# Antibody mutations at the surface of an MmcQ/YjbR protein

The target is an MmcQ/YjbR family DNA-binding protein from Pelagibacterium.

Target sequence: MDFDDVFAVASKFPGVVRSTSYGTPSIKLGTKFLLREREPGILALQRPSIDERDMLIEADPGLFFITDHYRDYPYVLVRMDRLTPEHFRALFETIWREKATKSQISAYDR

Starting antibody Fv: VH: QVQLQQSGPRLVRPSQTLSLTCAISGDFDSSKLNMFSWIRQSPSRGLEWLGRTFIGVIVKNDYAVSVKSRITVNPDTSRNQFTLQLNSVTPEDTALYYCARLYWKHFRSYFQYWGQGTLVTVSS VL: QSALTQPASVSGSPGQSITISCTGTSSDFADGESVTWYQQHPDKAPKVLLYYVNKRASGVSSRFSGSKSGNTASLTISGLQAEDQADYHCSSFTTSWQYVFGGGTKLTVL

This is the structural model for those sequences.
Amino acid sequence: MDFDDVFAVASKFPGVVRSTSYGTPSIKLGTKFLLREREPGILALQRPSIDERDMLIEADPGLFFITDHYRDYPYVLVRMDRLTPEHFRALFETIWREKATKSQISAYDR
Amino acid sequence: QVQLQQSGPRLVRPSQTLSLTCAISGDFDSSKLNMFSWIRQSPSRGLEWLGRTFIGVIVKNDYAVSVKSRITVNPDTSRNQFTLQLNSVTPEDTALYYCARLYWKHFRSYFQYWGQGTLVTVSS
Amino acid sequence: QSALTQPASVSGSPGQSITISCTGTSSDFADGESVTWYQQHPDKAPKVLLYYVNKRASGVSSRFSGSKSGNTASLTISGLQAEDQADYHCSSFTTSWQYVFGGGTKLTVL
């Protein structure tokens, strides 16, 4: 996927907007940061916990990784050229649901 | 508490495919990432890990080197179950087969919940 | 590596202490802390006793303790009781991302 593909999937979730963070393309829920393309082809994506992030890396280290910067933060780095829209939607939905309002969740589940 | 219930045939002929099902019930959240395995036990080799599957936001399988050319583990999240297929069996595949759910934390894991076991005999 | 090495059998009298060893290579112990001990009574599935070398699973008596020195892990059972008569298995996670088991130890309480 490229970032336009990432936004095409994410934009189907209520309240999602495209933005810029740290000079790179990003996606927010309103003002809440969710993800950015931190370098060409590398997505930084928030996860529910460090343990869940580490389990993703154990499951598929060819797709998921971190640098030392993210060791103590619940973020995973994702190789976008190996990411499918279906996998991205599942990963994104988890974080979107944690930050979405009850109204936004109801609109999506309808 | 998670319960694992196994089913499948107890007799398989040489060169055929061994197929077993593990059904998952109890306090189990299928929307979260979970790990499951197949393990077998025989008098000659003791306990032998066969493979694990990650089920949740992603699906990924890892197999034991000894069987990786013959094994497939198939998750079915809609039925809360997963299957073992072991191709081209010989009498050396005769064993008590278990499914298990892994506890995982901090890059360490162990087989926390086990199914009841299914004794599979491979003979003509 | 097909299996970790355990003694085939061990015996002790009620009230005594016994130790079961589990020996492998350095590659059998990925981070040195992935050692697990299982108890198995006849016709039953294995049940976890200890994980992370020395952490007791929920509901496991403090009579069960574990240690590791170099490439040898040990399970110690103090105050032997008749119900401790079972098979005991060690396991580890290797540097090759494999789960390996010991050959098992039959404990007889005299």
């Amino acid at each position: 996927m490229d970032f336009d593909d990432v936004f095409a999937v994410a934009s189907k979730f209520p309240g999602v907007v495209r933005s810029t963070s740290y000079g790179t393309p990003s996606i927010k829920l309103g003002t809440k940061f969710l993800l950015r393309e931190r370098e060409p082809g590398i997505l930084a994506l928030q996860r529910p916990s460090i343990d869940e992030r580490d389990m993703l890396i154990e499951a598929d280290p060819g797709l998921f990784f971190i640098t030392d910067h993210y060791r103590d933060y619940p973020y995973v780095l994702v190789r976008m050229d190996r990411l499918t829209p279906e996998h991205f939607r599942a990963l994104f939905e988890t974080i979107w649901r944690e930050k979405a309002t009850k109204s936004q969740i109801s609109a999506y589940d309808r | 508490q998670v319960q694992l219930q196994q089913s499948g045939p107890r007799l398989v002929r040489p060169s055929q495919t061994l197929s077993l099902t593990c059904a998952i019930s109890g306090d189990f959240d299928s929307s979260k990432l979970n790990m499951f395995s197949w393990i077998r036990q025989s008098p000659s080799r003791g306990l032998e890990w066969l493979g694990r599957t990650f089920i949740g936001v992603i699906v990924k399988n890892d197999y034991a080197v000894s069987v990786k050319s013959r094994i497939t583990v198939n998750p079915d999240t809609s039925r809360n179950q997963f299957t073992l297929q072991l191709n081209s069996v010989t009498p050396e595949d005769t064993a008590l087969y278990y499914c298990a759910r892994l506890y995982w934390k901090h890059f360490r894991s162990y087989f926390q919940y086990w199914g009841q076991g299914t004794l599979v005999t491979v003979s003509s | 590596q097909s299996a970790l090495t355990q003694p085939a059998s061990v015996s002790g009298s009620p009230g005594q202490s016994i130790t079961i060893s589990c020996t492998g290579t350095s590659s059998d112990f990925a981070d040195g802390e992935s050692v697990t001990w299982y108890q198995q009574h006849p016709d039953k599935a294995p049940k976890v006793l200890l994980y992370y070398v020395n952490k007791r699973a929920s509901g496991v008596s403090s009579r069960f303790s574990g240690s590791k020195s170099g490439n040898t892990a040990s399970l110690t059972i103090s105050g032997l009781q008749a119900e401790d008569q079972a098979d005991y298995h060690c396991s580890s996670f290797t540097t090759s991302w494999q789960y390996v088991f010991g050959g098992g130890t039959k404990l007889t309480v005299l």

Numbering runs sequentially along each chain. The site is mostly helical, combining the target's acidic D51, D54 and E58 with its nonpolar M55, L56, A59 and L91. All structures and binding outcomes here come from computation, not measurement.

## The nonpolar patch and its acidic neighbours

Q: Heavy-chain V57 rests against target L91. True or false: V57L is predicted to outperform the baseline, the best design so far.

A: False, it is predicted to underperform, so the starting design remains the baseline. No reliable pose emerges, but leucine may be too long for this spot.

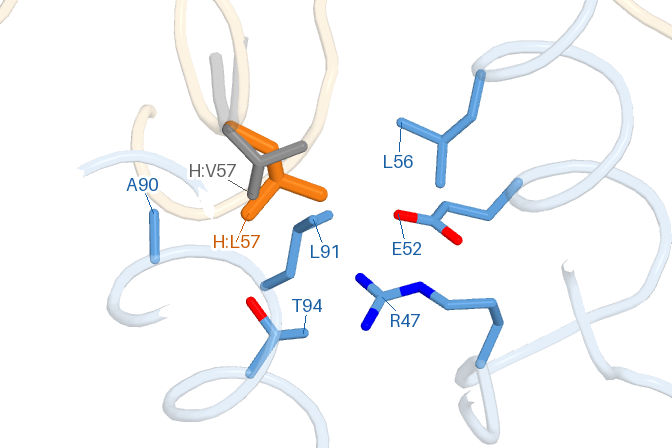
Heavy-chain V57L near target A90 and L91, with the old side chain gray, the new one orange and target residues blue. Each close-up shows one of several predicted models, with close polar atoms joined by dashes; the description keeps to bonds found in a majority of the models.

Q: Heavy-chain F107 touches target D54, and light-chain W97 touches target E58. Is F107W+W97Y bad news for binding?

A: Yes, predicted binding weakens. Both positions stay aromatic, but the mutant cannot be placed with confidence, and neither mutation can be blamed alone.

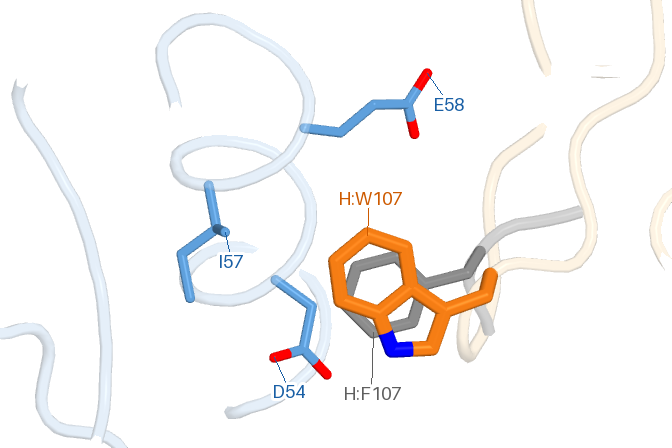
Heavy-chain F107W beside target D54, I57 and E58.

Q: Light-chain W97 lies against target E58, which light-chain Y99 only grazes. Is complex formation favoured or disfavoured by W97M+Y99R?

A: Neither, in the prediction, and the baseline stays. Light-chain M97 contacts target E58 and P61, and light-chain R99 forms a salt bridge with that glutamate. Heavy-chain packing is gained in some places and lost in others, so the effects may cancel.

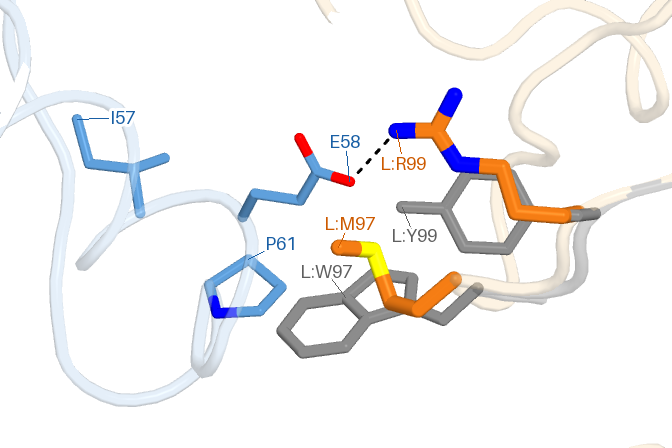
Light-chain W97M+Y99R near target E58 and P61, with the old binder laid onto the new pose.

Q: Heavy-chain L33 sits on target M55 and L56, and heavy-chain F107 on target D54. True or false: L33I+F107L is expected to beat the baseline.

A: False, it is expected to bind far worse, and its pose is uncertain. Branching nearer the backbone or losing the ring could spoil the fit, but the two are not separated.

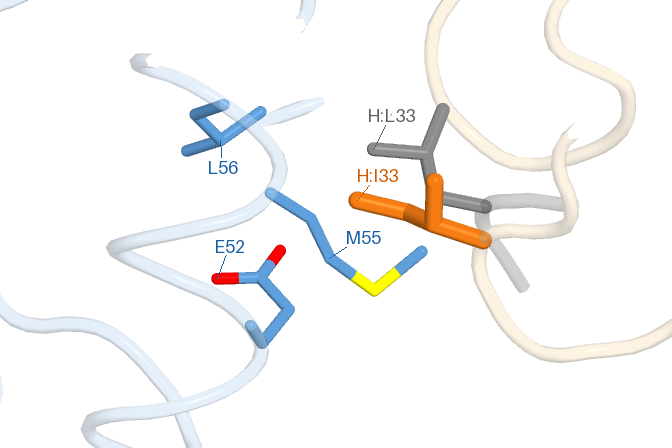
Heavy-chain L33I beside target E52, M55 and L56.

Q: Heavy-chain M35 contacts target M55. Is M35V bad news for binding?

A: It is neither good nor bad for predicted binding, and is not kept. The shorter valine scarcely reaches target M55. Heavy-chain W104 loses its hydrogen bond to target E58, while the backbone of heavy-chain H106 gains one to target D51, perhaps compensating.

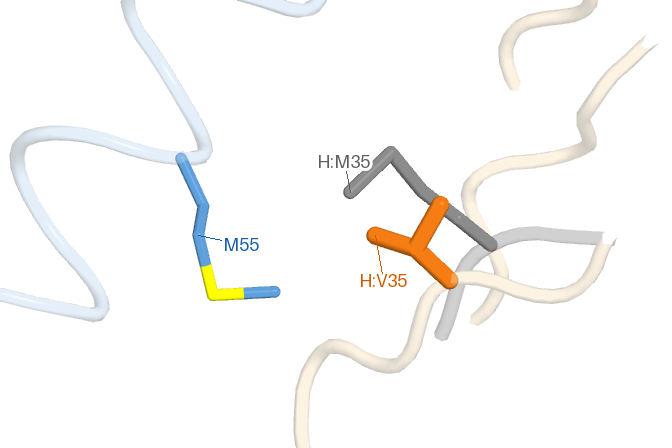
Heavy-chain M35V beside target M55.

Q: Heavy-chain K60 touches target A59 and hydrogen-bonds to its backbone, while heavy-chain F107 meets target D54. Does K60R+F107Y favour or disfavour the complex?

A: It strongly disfavours the modelled complex. Charge and aromatic character are both preserved, and without a trustworthy pose the loss goes unexplained.

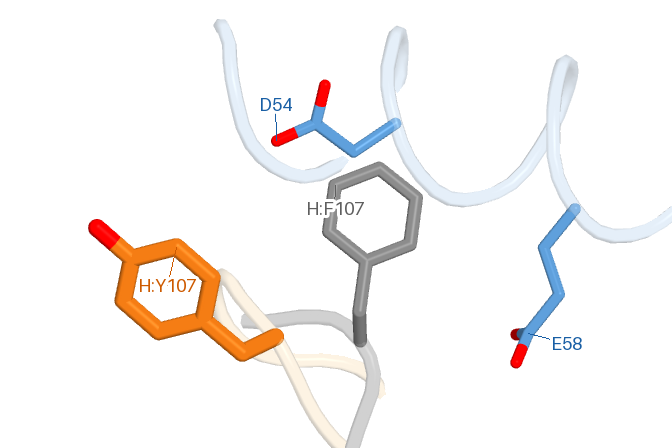
Heavy-chain F107Y near target D54 and E58.

Q: Heavy-chain V57 leans on target L91. True or false: V57A would improve predicted binding.

A: False, it is predicted to bind far worse. There is no dependable pose, but alanine probably offers too little nonpolar surface to hold this contact.

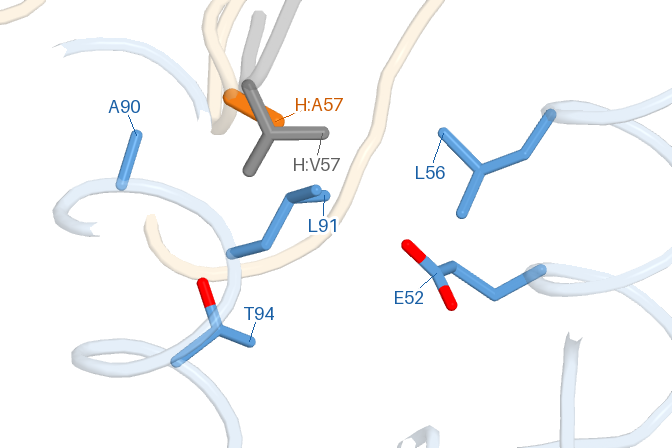
Heavy-chain V57A near target L56, A90 and L91.

## The CDR3 loops and CDR-H2

Q: Heavy-chain L33 touches target M55 and L56. Heavy-chain W104 spans target D51, D54, M55 and E58, hydrogen-bonding to the last. Is L33I+W104V bad news?

A: Yes, computed binding is weaker, with no clear pose. Valine could hardly cover the same stretch of helix as tryptophan, though L33I may also contribute.

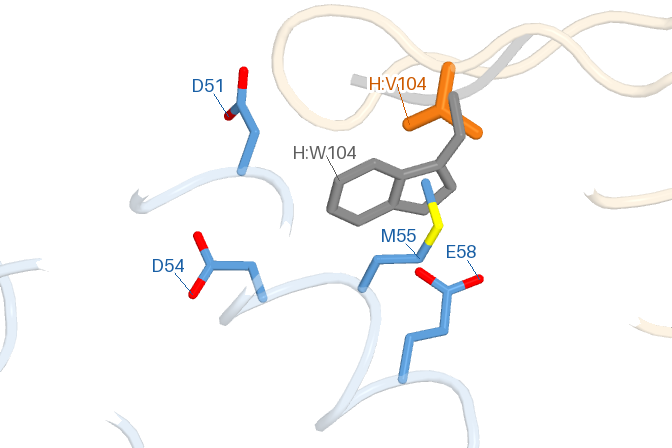
Heavy-chain W104V near target D51, D54, M55 and E58, with the mutant laid onto the earlier pose.

Q: Light-chain W97 rests on target E58. Is complex formation favoured or disfavoured by W97K?

A: Strongly favoured, by prediction, and this mutant becomes the baseline. The lysine forms a salt bridge with target E58, although heavy-chain W104 loses its hydrogen bond there. A positive charge probably suits the carboxylate better than a neutral side chain. Placement may matter too, since the mutant with a bridge from light-chain R99 only tied.

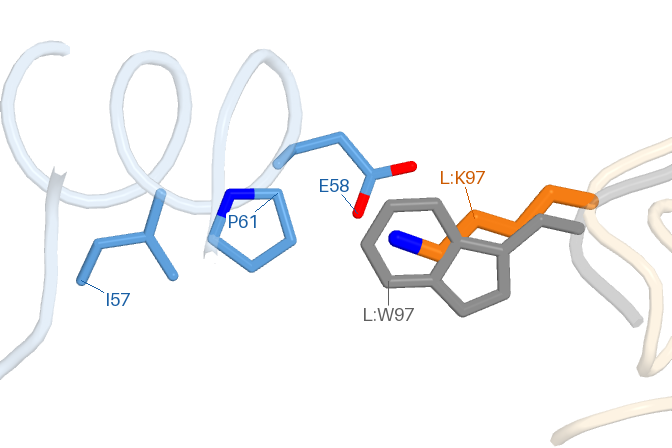
Light-chain W97K beside target I57, E58 and P61.

Q: In this baseline, heavy-chain V57 contacts target A90 and L91. True or false: V57I is predicted to bind better.

A: False, it is predicted to bind worse, and valine stays. Isoleucine touches the same residues, so the contacts alone give no reason. With leucine and alanine also losing, the spot seems to need valine's size.

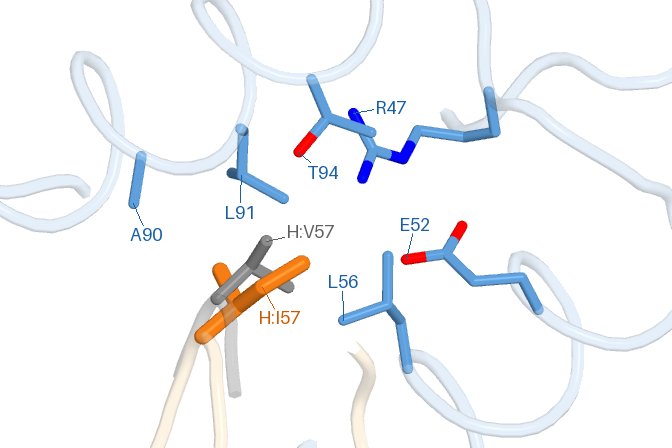
Heavy-chain V57I near target A90, L91 and T94.

Q: Heavy-chain W104 now covers target D54, M55 and E58 and hydrogen-bonds to the backbone of target D51, a residue heavy-chain H106 just brushes. Is W104M+H106N bad news?

A: No, it is good news for predicted binding, and both mutations join light-chain W97K in the baseline. Methionine keeps the packing without the hydrogen bond, while asparagine grazes target D54. A less bulky side chain may settle more easily on the helix, but neither mutation is tested alone.

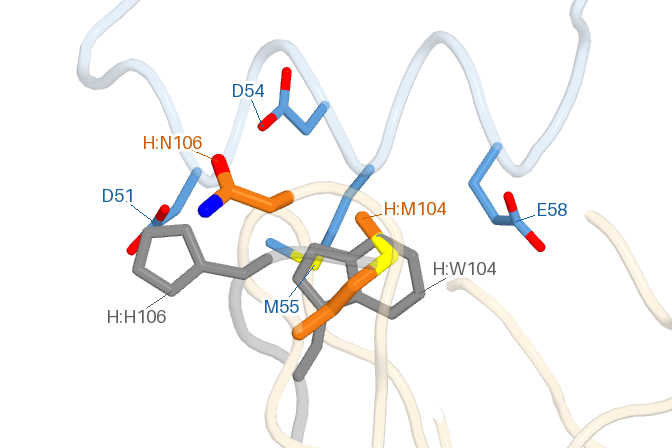
Heavy-chain W104M+H106N beside target D51, D54, M55 and E58.

Q: Heavy-chain F107 now lies against target D54 and I57. Does F107K favour or disfavour the complex?

A: Neither; computed binding is about the same, and the baseline stands. Lysine keeps only the target D54 contact, without a salt bridge. Heavy-chain I58 gains contact with target F64, and the heavy-chain N106 backbone hydrogen-bonds to target D51, possibly offsetting the lost packing.

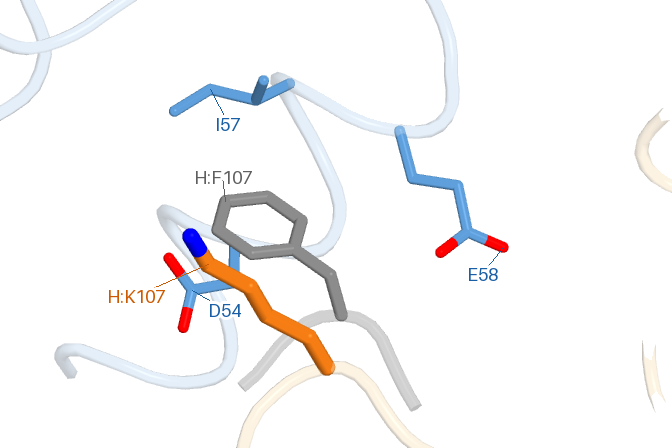
Heavy-chain F107K near target D54, I57 and E58.

Q: Heavy-chain M104 covers target D54, M55 and E58, and heavy-chain F107 meets target D54 and I57. True or false: M104F+F107K is expected to outperform the baseline.

A: True, predicted binding improves, and both mutations are carried forward. Phenylalanine touches the same residues as methionine, and the other contact changes match those of F107K alone. Since that mutant tied, M104F probably supplies the gain, at least alongside the lysine. Its ring may fit more snugly than flexible methionine or bulkier tryptophan.

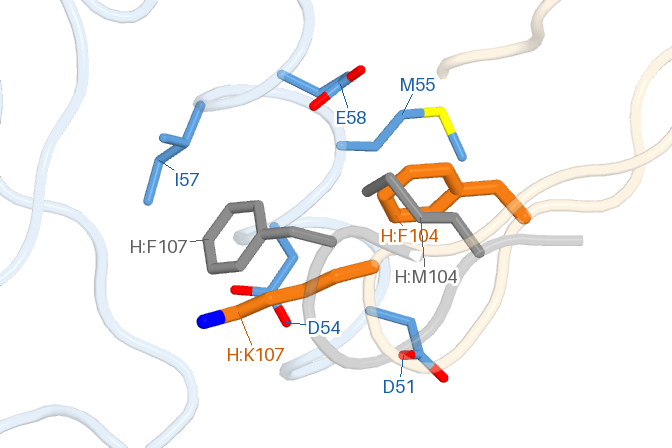
Heavy-chain M104F+F107K beside target D54, M55, I57 and E58.

## Around target E58 and A59

Q: Heavy-chain N34 hardly reaches target M55, while heavy-chain K60 touches target A59 and hydrogen-bonds to its backbone. Is N34I+K60Y bad news?

A: Yes, modelled binding weakens, and the baseline is unchanged. Isoleucine makes no steady target contact, and tyrosine touches target A59 without the hydrogen bond. Heavy-chain F104 also loses contact with target E58. The missing bond is a plausible cause, though N34I could share the blame.

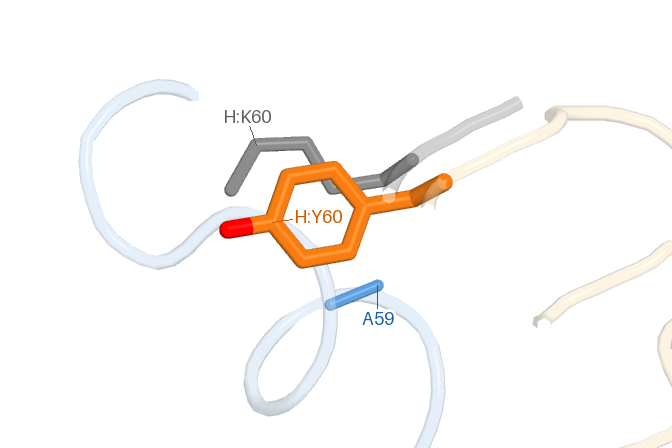
Heavy-chain K60Y beside target A59.

Q: Heavy-chain R52 lies along target E58 and forms a salt bridge with it, while heavy-chain K60 holds the target A59 backbone. Is complex formation favoured or disfavoured by R52K+K60M?

A: Disfavoured, in the prediction, so neither mutation is kept. The new lysine retains the bridge but not arginine's packing. Methionine touches target A59 and D60, but its side chain cannot donate a hydrogen bond. Heavy-chain F54, I58 and F104 also lose some packing. Either mutation could be responsible.

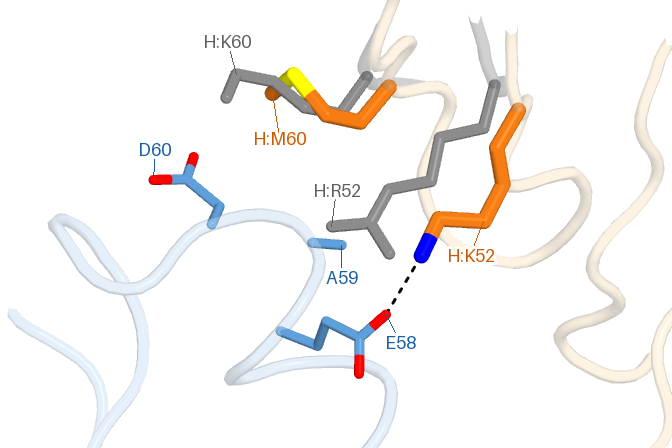
Heavy-chain R52K+K60M near target E58, A59 and D60.

## The whole interface

The best design carries heavy-chain W104F+H106N+F107K and light-chain W97K. It is predicted to bind far better than the start, with a confidently modelled interface.

Final sequence: VH: QVQLQQSGPRLVRPSQTLSLTCAISGDFDSSKLNMFSWIRQSPSRGLEWLGRTFIGVIVKNDYAVSVKSRITVNPDTSRNQFTLQLNSVTPEDTALYYCARLYFKNKRSYFQYWGQGTLVTVSS VL: QSALTQPASVSGSPGQSITISCTGTSSDFADGESVTWYQQHPDKAPKVLLYYVNKRASGVSSRFSGSKSGNTASLTISGLQAEDQADYHCSSFTTSKQYVFGGGTKLTVL

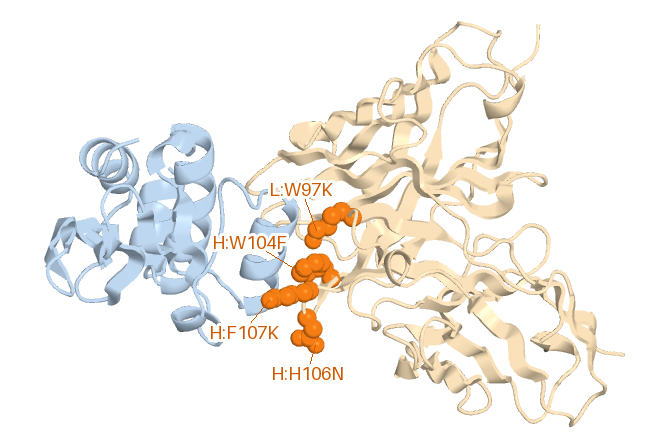
The final complex, with the target pale blue, the binder pale orange and side chains that differ from the start as orange spheres.

The predictions favour nonpolar cover over target M55 and L56, supplied by heavy-chain L33, M35, F54, I58 and F104. Phenylalanine appears best at heavy-chain 104, while heavy-chain 35 tolerates valine. Against target A90 and L91, they favour valine at heavy-chain 57 over every larger or smaller replacement tried.

Along the acidic face, they favour lysine at light-chain 97, the one large gain, although its salt bridge is not among the final model's contacts. Heavy-chain R52 pairs with target E58, heavy-chain K60 bonds to the target A59 backbone, and the heavy-chain N106 backbone bonds to target D51. Extra positive charge is not automatically helpful, as heavy-chain F107K alone only ties.

The predictions argue against resizing heavy-chain V57. More tentatively, because these mutations come only in pairs, they also discourage replacing heavy-chain L33, R52 or K60, shrinking heavy-chain 104 to valine, and putting tryptophan, tyrosine or leucine at heavy-chain 107.